Antibody variants against an AsnC family transcriptional regulator from Loktanella

Target, whose residues carry no prefix: MTTCVFVQIRCTPGTTYDVADAIALREIHSELYSTSGDFDLLMKAYVPTDRDVGHFINESVAGIKGIERTLTTLTFKAF

Starting antibody Fv, numbered sequentially along its heavy (H:) and light (L:) chains: VH: EVQLVESGGGLIQPGGSLRLSCVVSGFNINSFSLSWIRQAPGKGLEWVSVIPLGGGIYYADSVKGRFTISRDSSQNTLYLQMNSLRAEDTAVYYCARGSKIFDAWGQGTLVTVSS VL: DIQMTQSPSPLSASVGDRVTITCQASQDIDDNLNWYQQKPGKAPKLLIHDAKNRVAGVPSRFSGSGSGTDFTFTISSLQPEDIATYYCQQSYEYPITFGGGTKVEIK

Computed backbone of the complex, before any changes:
């Protein structure tokens, strides 16, 4: 059982592609996009329902250089 | 520095059991999926099993029901319990970081199944 | 299961040659194809993931291309230290499968 979340990631300038590659190698995401605005990446991920979402996301990206902050959006229903 | 170190290989008779260990360092074991991949002497690579970061454990059909993958996060160790060993299980067993993309590997431990 | 077929195997080339290895999947796998280098007596090393993305620290002479069923790995100018067996591997679905390997030798 998993919960779908979207994670916006702000990267240190010049590091966005390195951060994206690190995410890909960890296989965190189901989808990953570069974006405009206050954040540089948008990640769709599935979190096991028996895990704390915030803790899981934080552990999943631990040690990736270039991440300044993340914003996780929970989802409730797909249409 | 990322390191994965396998141990527990050796010579065993058919039908026997062995447990392989892979001690990891230089990364958070809870931030990555972990896998076992094997290579018979002089042959190519064969995926064995994965314990993923999220989701379920998977096994190759050739080992399903005989091998069990597990991990102990407090000891930074991945395990492979191998039961009912057969001659075709003879291989170097690699511990690898990843579930589908294997970006770090140990040096392997040799398992020889022979009478 | 997805069968991965590599060619040529083996391959002999001279230092400085352009070396090309192909990998064919038995079904469409999009860009879910990785390349590994294995030197004698050593563990494999990931060079390229998702068909064309070079791993940090891998020399620029190594490259990958392709999508769908047909993939190519290229060494633009073969060096003596590139003697190894190269494997492709699909990451599209379980069971994970590898190509049979291409042993690259210096003639």

All structures and outcomes here are computed predictions, not measurements.

1. Q: H:S99 hydrogen-bonds to target E27 through both backbone and side chain, while L:S91 has no lasting target contact. Tighter or looser binding after H:S99A + L:S91A?
A: Tighter, by prediction, and this becomes the best design so far. H:A99 keeps the backbone bond to E27, which suggests that the serine hydroxyl is dispensable.

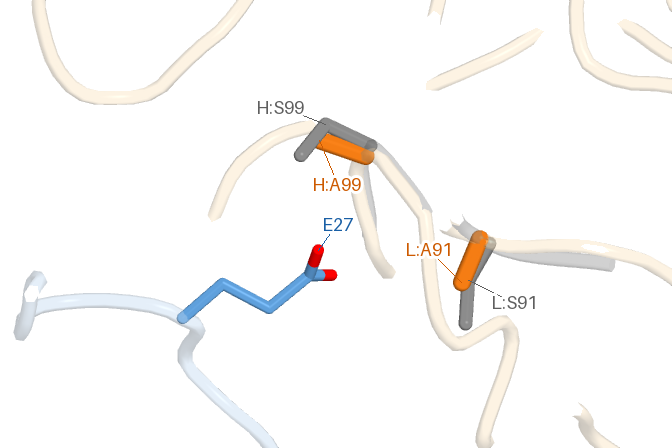
H:S99A + L:S91A with E27, showing old side chains in gray, new ones in orange and target residues in blue. Here and below, any dashes link polar atoms that lie close in one sampled model; the discussion ignores those that don't recur across predictions.

2. Q: H:S31 hydrogen-bonds to the E59 backbone, H:F32 rests against R26, and H:L53 against F56 and S60. Is H:S31Y + H:F32P + H:L53I better, worse or a tie?
A: Predicted to be far worse, and dropped. The antibody cannot be placed reliably. Proline may distort the first heavy-chain loop, but its effect is not isolated.

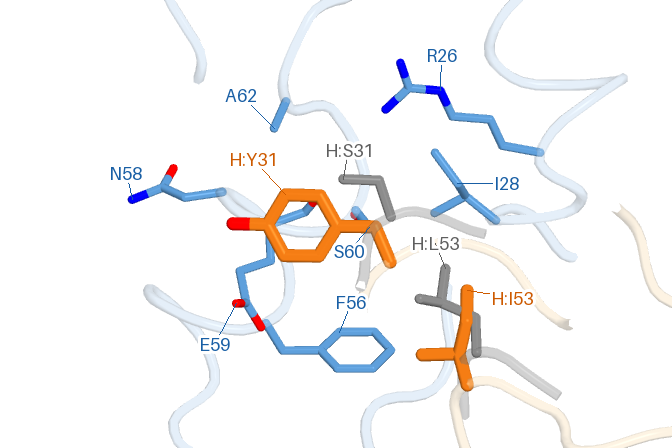
H:S31Y + H:L53I laid onto the earlier pose, near R26, F56, E59 and S60.

3. Q: H:L53 lies against F56 and S60, while H:Y58 and L:N32 make no consistent contact. Would H:L53F + H:Y58N + L:N32R be a gain or a loss for binding?
A: A predicted gain, and all three carry forward. H:F53 meets F56, E59 and S60, and its backbone hydrogen-bonds to R51. The other two still make no regular contact, so better packing by the aromatic ring is a plausible, unproven explanation.

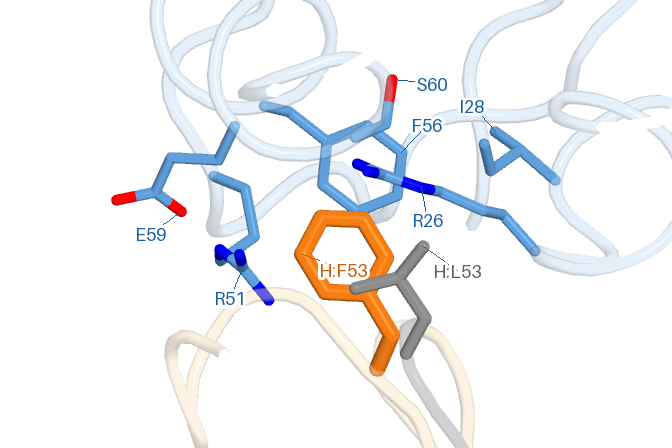
H:L53F with R51, F56, E59 and S60.

4. Q: H:G98 grazes E27, the backbones of H:K100 and H:I101 bond to it, and H:I101 also presses against it. Tighter or looser after H:G98N + H:K100H + H:I101E?
A: Much looser in the model, so none is kept. No dependable pose emerges. The new glutamate may repel E27, and replacing glycine may strain the loop.

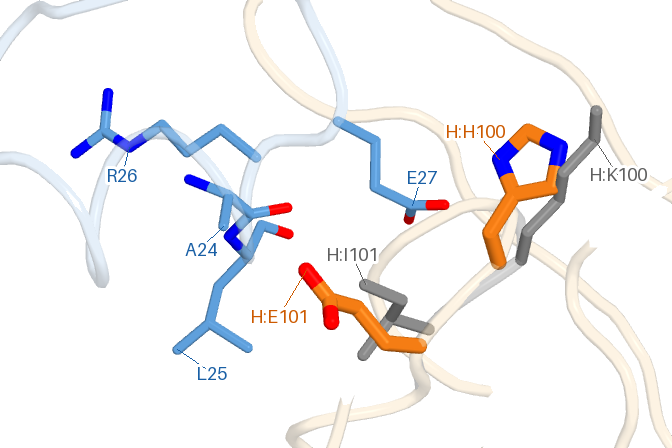
H:K100H + H:I101E laid onto the earlier pose, beside A24, L25, R26 and E27.

5. Q: H:S31 bonds to the E59 backbone, and H:D103 brushes L25. Which tag fits H:S31Y + H:D103N: better, worse or tie?
A: Worse by a wide computed margin, and discarded. The antibody shifts: H:Y31 lies against E31 and L32 with a backbone bond to target H29, H:N103 meets L25, and H:F53 leaves E59 and S60. Tyrosine may be too bulky for the place serine occupies.

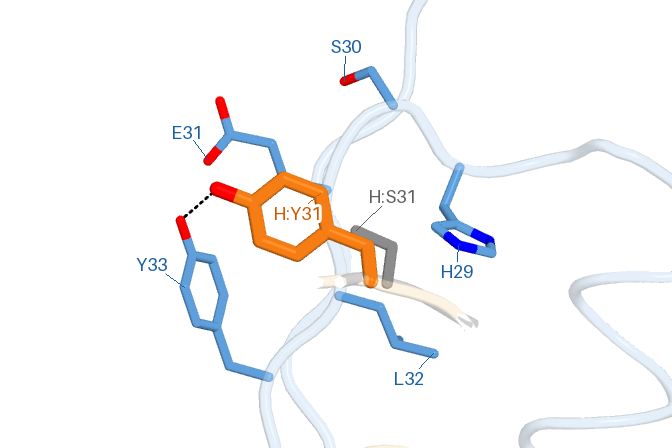
H:S31Y near target H29, E31 and L32, with the old binder laid onto the new pose.

6. Q: H:F32 contacts R26, H:G98 skims E27, and the H:A99 and H:I101 backbones bond to E27. Would H:F32Y + H:G98Y + H:A99N + H:I101A be a gain or a loss?
A: A large predicted loss, and the best design so far stands. The pose is uncertain, though rebuilding so much of the loop around E27 could disturb its backbone bonds.

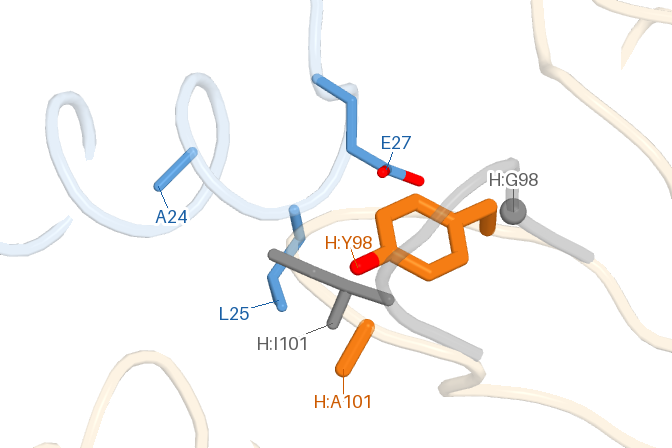
H:G98Y + H:I101A laid onto the earlier pose, beside A24, L25 and E27.

7. Q: H:F53 engages R51, F56, E59 and S60, H:I101 holds E27, and L:Y92 has no stable contact. Tighter or looser after H:F53L + H:I101L + L:Y92R?
A: Predicted to be far looser, and set aside. H:L101 keeps E27 and adds L25, but H:L53 retains only F56. Losing the broad aromatic surface probably contributes.

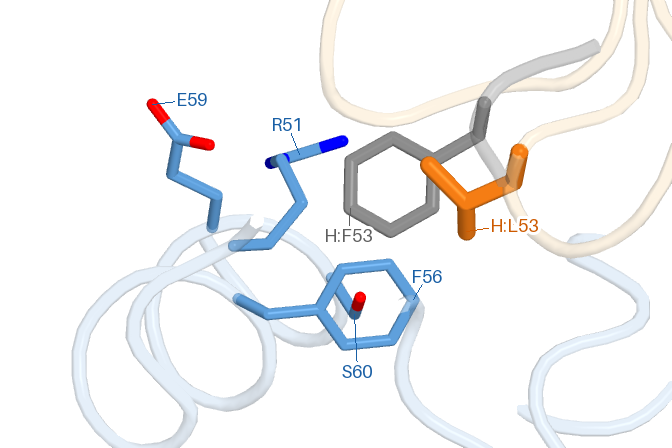
H:F53L with R51, F56, E59 and S60.

8. Q: H:F53 covers the patch around F56, H:G54 lightly touches P48 and F56, and H:I101 holds E27. Is H:F53L + H:G54D + H:I101L better, worse or a tie?
A: Far worse as modelled, and not adopted. Again H:L53 keeps only F56 and H:L101 adds L25, while H:D54 just grazes P48. The two leucines, shared with the previous variant, are the likelier causes.

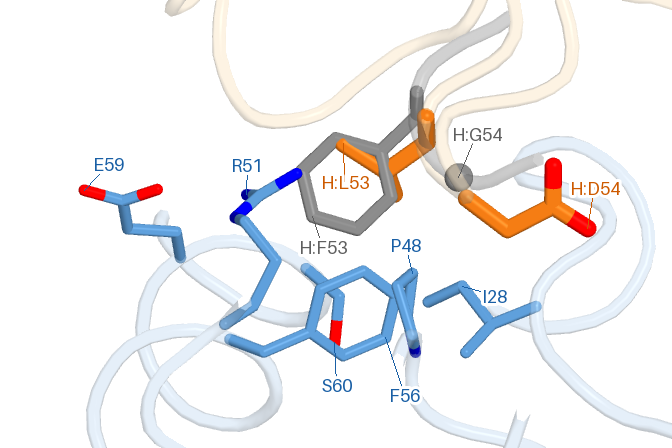
H:F53L + H:G54D with P48, R51, F56, E59 and S60.

9. Q: H:G54 skims P48 and F56, H:I101 holds E27, and framework residue L:H49 bonds to D21 and contacts L25. Would H:G54M + H:I101Y + L:H49Y be a gain or a loss?
A: A large computed loss, so nothing carries forward. H:M54 meets Y46 and P48, H:Y101 adds L25, and L:Y49 bonds to D21 while lying along D21, A24 and L25. H:F53 loses E59, but the contacts do not readily explain so large a drop.

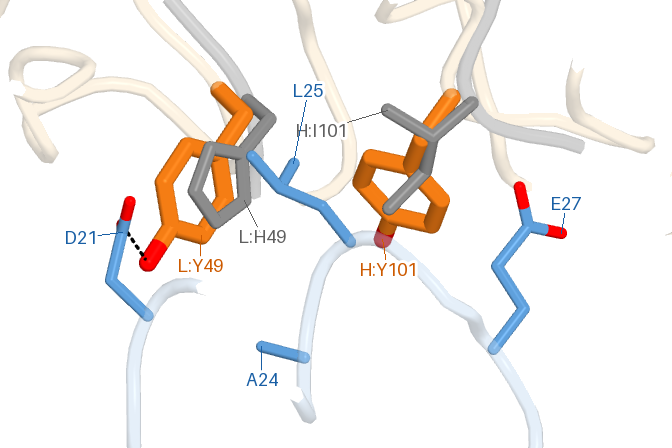
H:I101Y + L:H49Y with D21, A24, L25 and E27.

10. Q: H:G55 scarcely reaches P48, and H:I101 sits against E27 with a backbone bond to it. Tighter or looser after H:G55V + H:I101L?
A: Expected to be much looser, and dropped. H:V55 rests on P48, and H:L101 keeps E27 while adding L25. The cost may lie in loop shape, since valine restricts the backbone more than glycine and leucine branches differently from isoleucine.

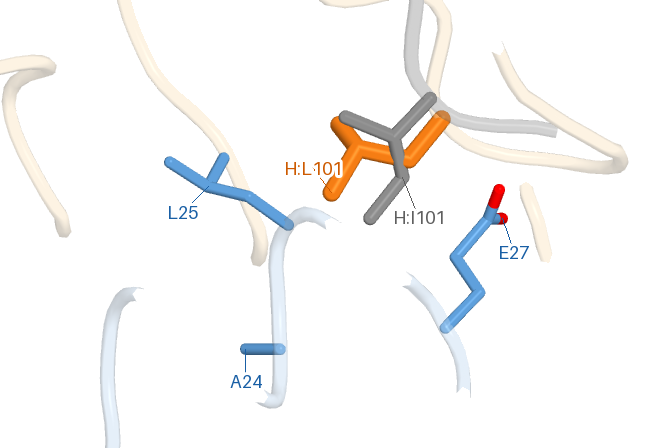
H:I101L with A24, L25 and E27.

11. Q: H:G54 brushes P48 and F56, H:G55 brushes P48, and H:G98 grazes E27, to which the H:K100 backbone bonds. Which tag fits H:G54L + H:G55L + H:G98D + H:K100R: better, worse or tie?
A: Far worse by prediction, and discarded. There is no trustworthy pose to interpret. Replacing three glycines may hinder tight turns, and aspartate could repel E27.

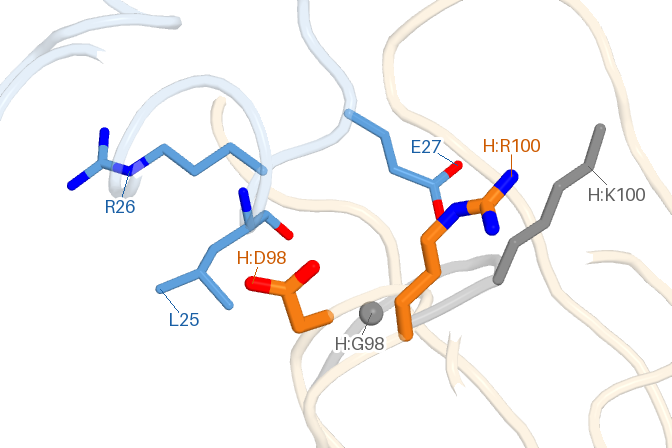
H:G98D + H:K100R with L25, R26 and E27.

12. Q: Neither H:N28 nor H:S33, both in the first heavy-chain loop, consistently touches the target. Would H:N28T + H:S33N be a gain or a loss?
A: A predicted gain, making this the best design so far. H:N33 hydrogen-bonds to the R26 backbone, while H:T28 finds no regular partner. The longer amide side chain may span a gap that serine cannot, although neither substitution is tested alone.

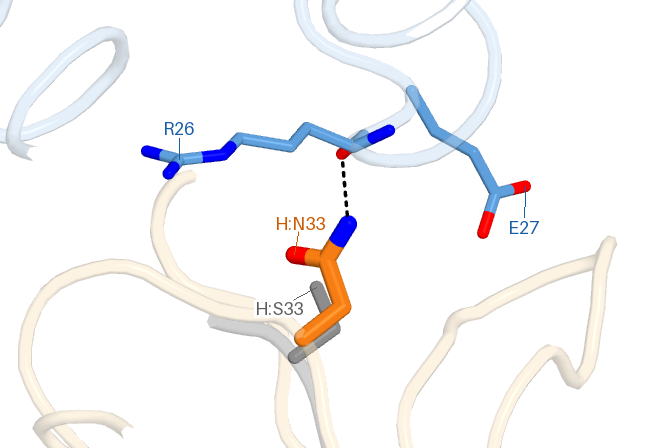
H:S33N with R26 and E27.

13. Q: H:I101 holds E27, and L:E93 has no lasting contact. Tighter or looser after H:I101L + L:E93S?
A: Far looser in the model, and not kept. H:L101 adds L25 and the antibody shifts. Despite new contacts at R51 and E59, H:N33 loses its R26 bond, H:F53 leaves E59 and S60, and H:R97 nears the similarly positive R26. Leucine at H:101 recurs in poor variants, suggesting that its shape fits badly.

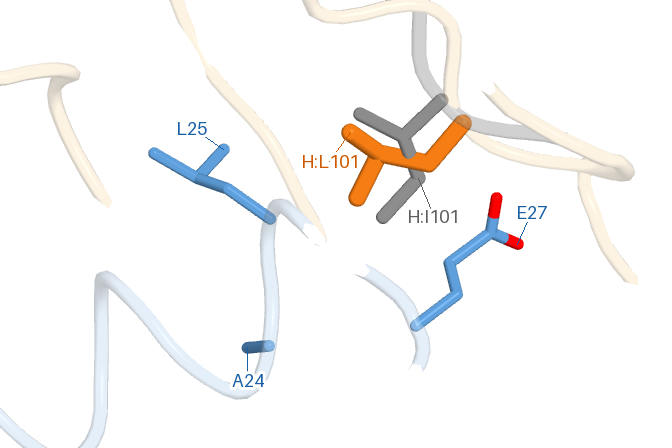
H:I101L beside A24, L25 and E27.

14. Q: H:G54 only skims P48 and F56, as H:G98 does E27. Is H:G54L + H:G98T better, worse or a tie?
A: Computed to be far worse, and set aside. In a shifted pose, H:T98 contacts L25 and bonds to E27, and the first heavy-chain loop gains contacts along L25 to E27. H:L54 occupies F56, E59 and S60, while H:F53 loses R51, F56 and E59. Leucine appears to displace the phenylalanine, probably a poor exchange.

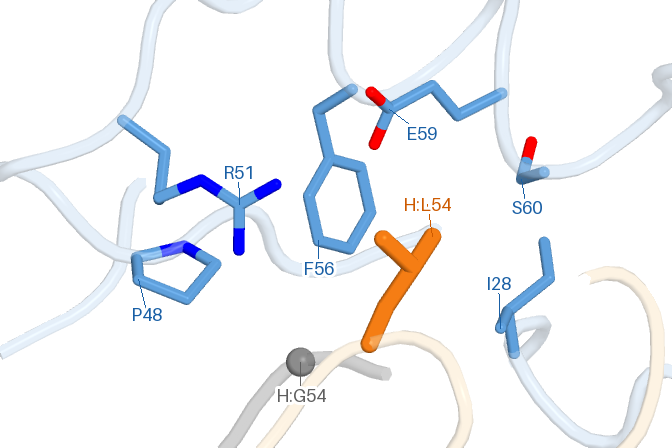
H:G54L with P48, R51, F56, E59 and S60.

15. Q: H:S31 bonds to the E59 backbone, H:G54 grazes P48 and F56, H:D103 brushes L25, and L:N53 has no stable contact. Would H:S31N + H:G54D + H:D103S + L:N53K be a gain or a loss?
A: A predicted gain, and all four carry forward. H:N31 rests on F56 and bonds to E59, while H:D54, H:S103 and L:K53 lightly touch P48, L25 and D21, respectively. The pose shifts, letting H:T28 bond to E59 and the H:N30 backbone to R51, though H:N33 loses its R26 bond and H:F53 leaves E59 and S60. The new hydrogen bonds may outweigh those losses, but no single substitution can be credited.

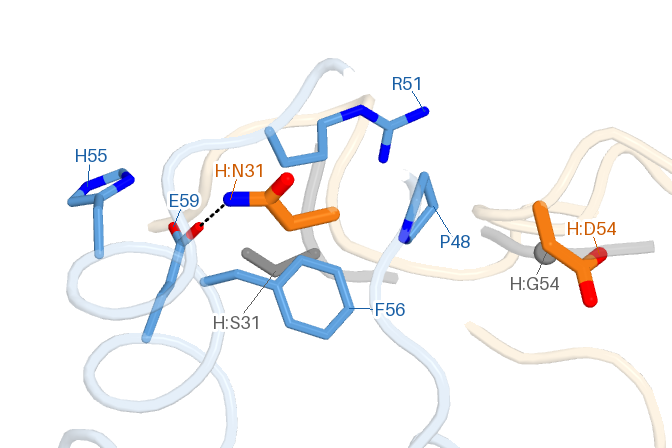
H:S31N + H:G54D near P48, R51, F56 and E59, with the old binder laid onto the new pose.

16. Q: H:T28 bonds to E59 through backbone and side chain, and the H:N30 and H:A99 backbones bond to R51 and E27, respectively. Tighter or looser after H:T28S + H:N30D + H:A99I?
A: Predicted to be much looser, and dropped. H:D30 and H:I99 keep their backbone bonds, but H:S28 and H:F32 leave E59, and H:N31 loses its bond there. New contacts from H:F32 to S60 and L:H49 to D21 apparently fail to compensate.

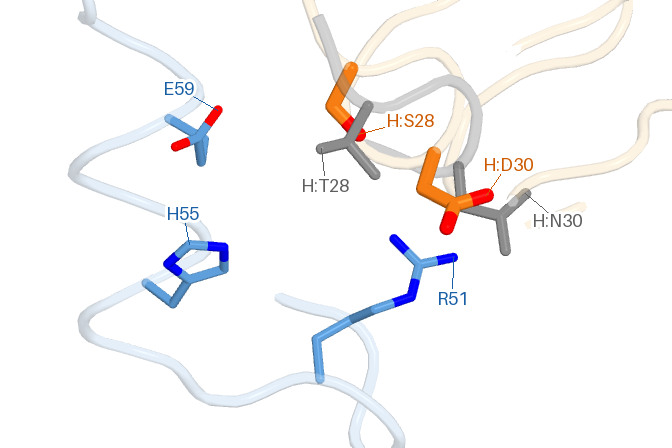
H:T28S + H:N30D with target R51, H55 and E59.

The best design overall is variant 15, predicted to bind far better than the start. It carries H:N28T + H:S31N + H:S33N + H:L53F + H:G54D + H:Y58N + H:S99A + H:D103S + L:N32R + L:N53K + L:S91A.

Final sequence: VH: EVQLVESGGGLIQPGGSLRLSCVVSGFTINNFNLSWIRQAPGKGLEWVSVIPFDGGINYADSVKGRFTISRDSSQNTLYLQMNSLRAEDTAVYYCARGAKIFSAWGQGTLVTVSS VL: DIQMTQSPSPLSASVGDRVTITCQASQDIDDRLNWYQQKPGKAPKLLIHDAKKRVAGVPSRFSGSGSGTDFTFTISSLQPEDIATYYCQQAYEYPITFGGGTKVEIK

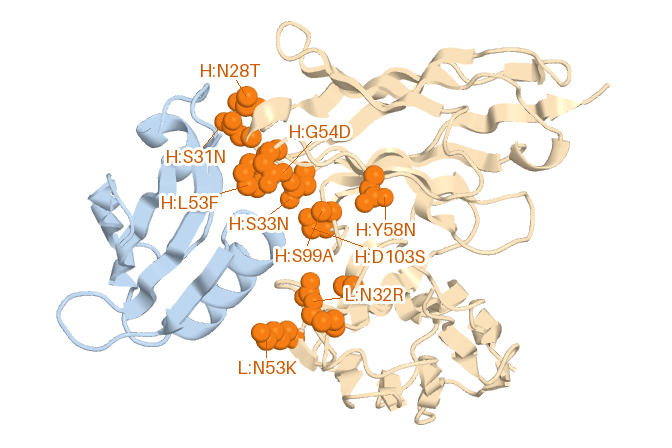
The final complex, with the target pale blue, the binder pale orange and side chains that differ from the start as orange spheres.

The predictions favor an interface carried by the heavy chain, and the final one is modelled with confidence. The backbones of H:A99, H:K100 and H:I101 hydrogen-bond to E27, so loop shape seems central, with glycine favored at H:98, alanine at H:99 and isoleucine at H:101. An aromatic H:F53 suits the hydrophobic patch of I28, P48 and F56, while its backbone and that of H:N30 bond to R51. Compact, neutral polar side chains supply further hydrogen bonds: H:T28 and H:N31 to E59, and H:N33 to the E27 backbone. H:F32 lies against R26 and E59, and L:H49 against L25.

The predictions disfavor tyrosine at H:31, large hydrophobic residues at H:54 (where aspartate is tolerated), and replacing H:F32, H:G55, H:G98 or H:I101, although each of these changes comes bundled with others. Added contact is not enough in these models: the favored designs keep the backbone hold on E27 together with contacts at F56 and E59.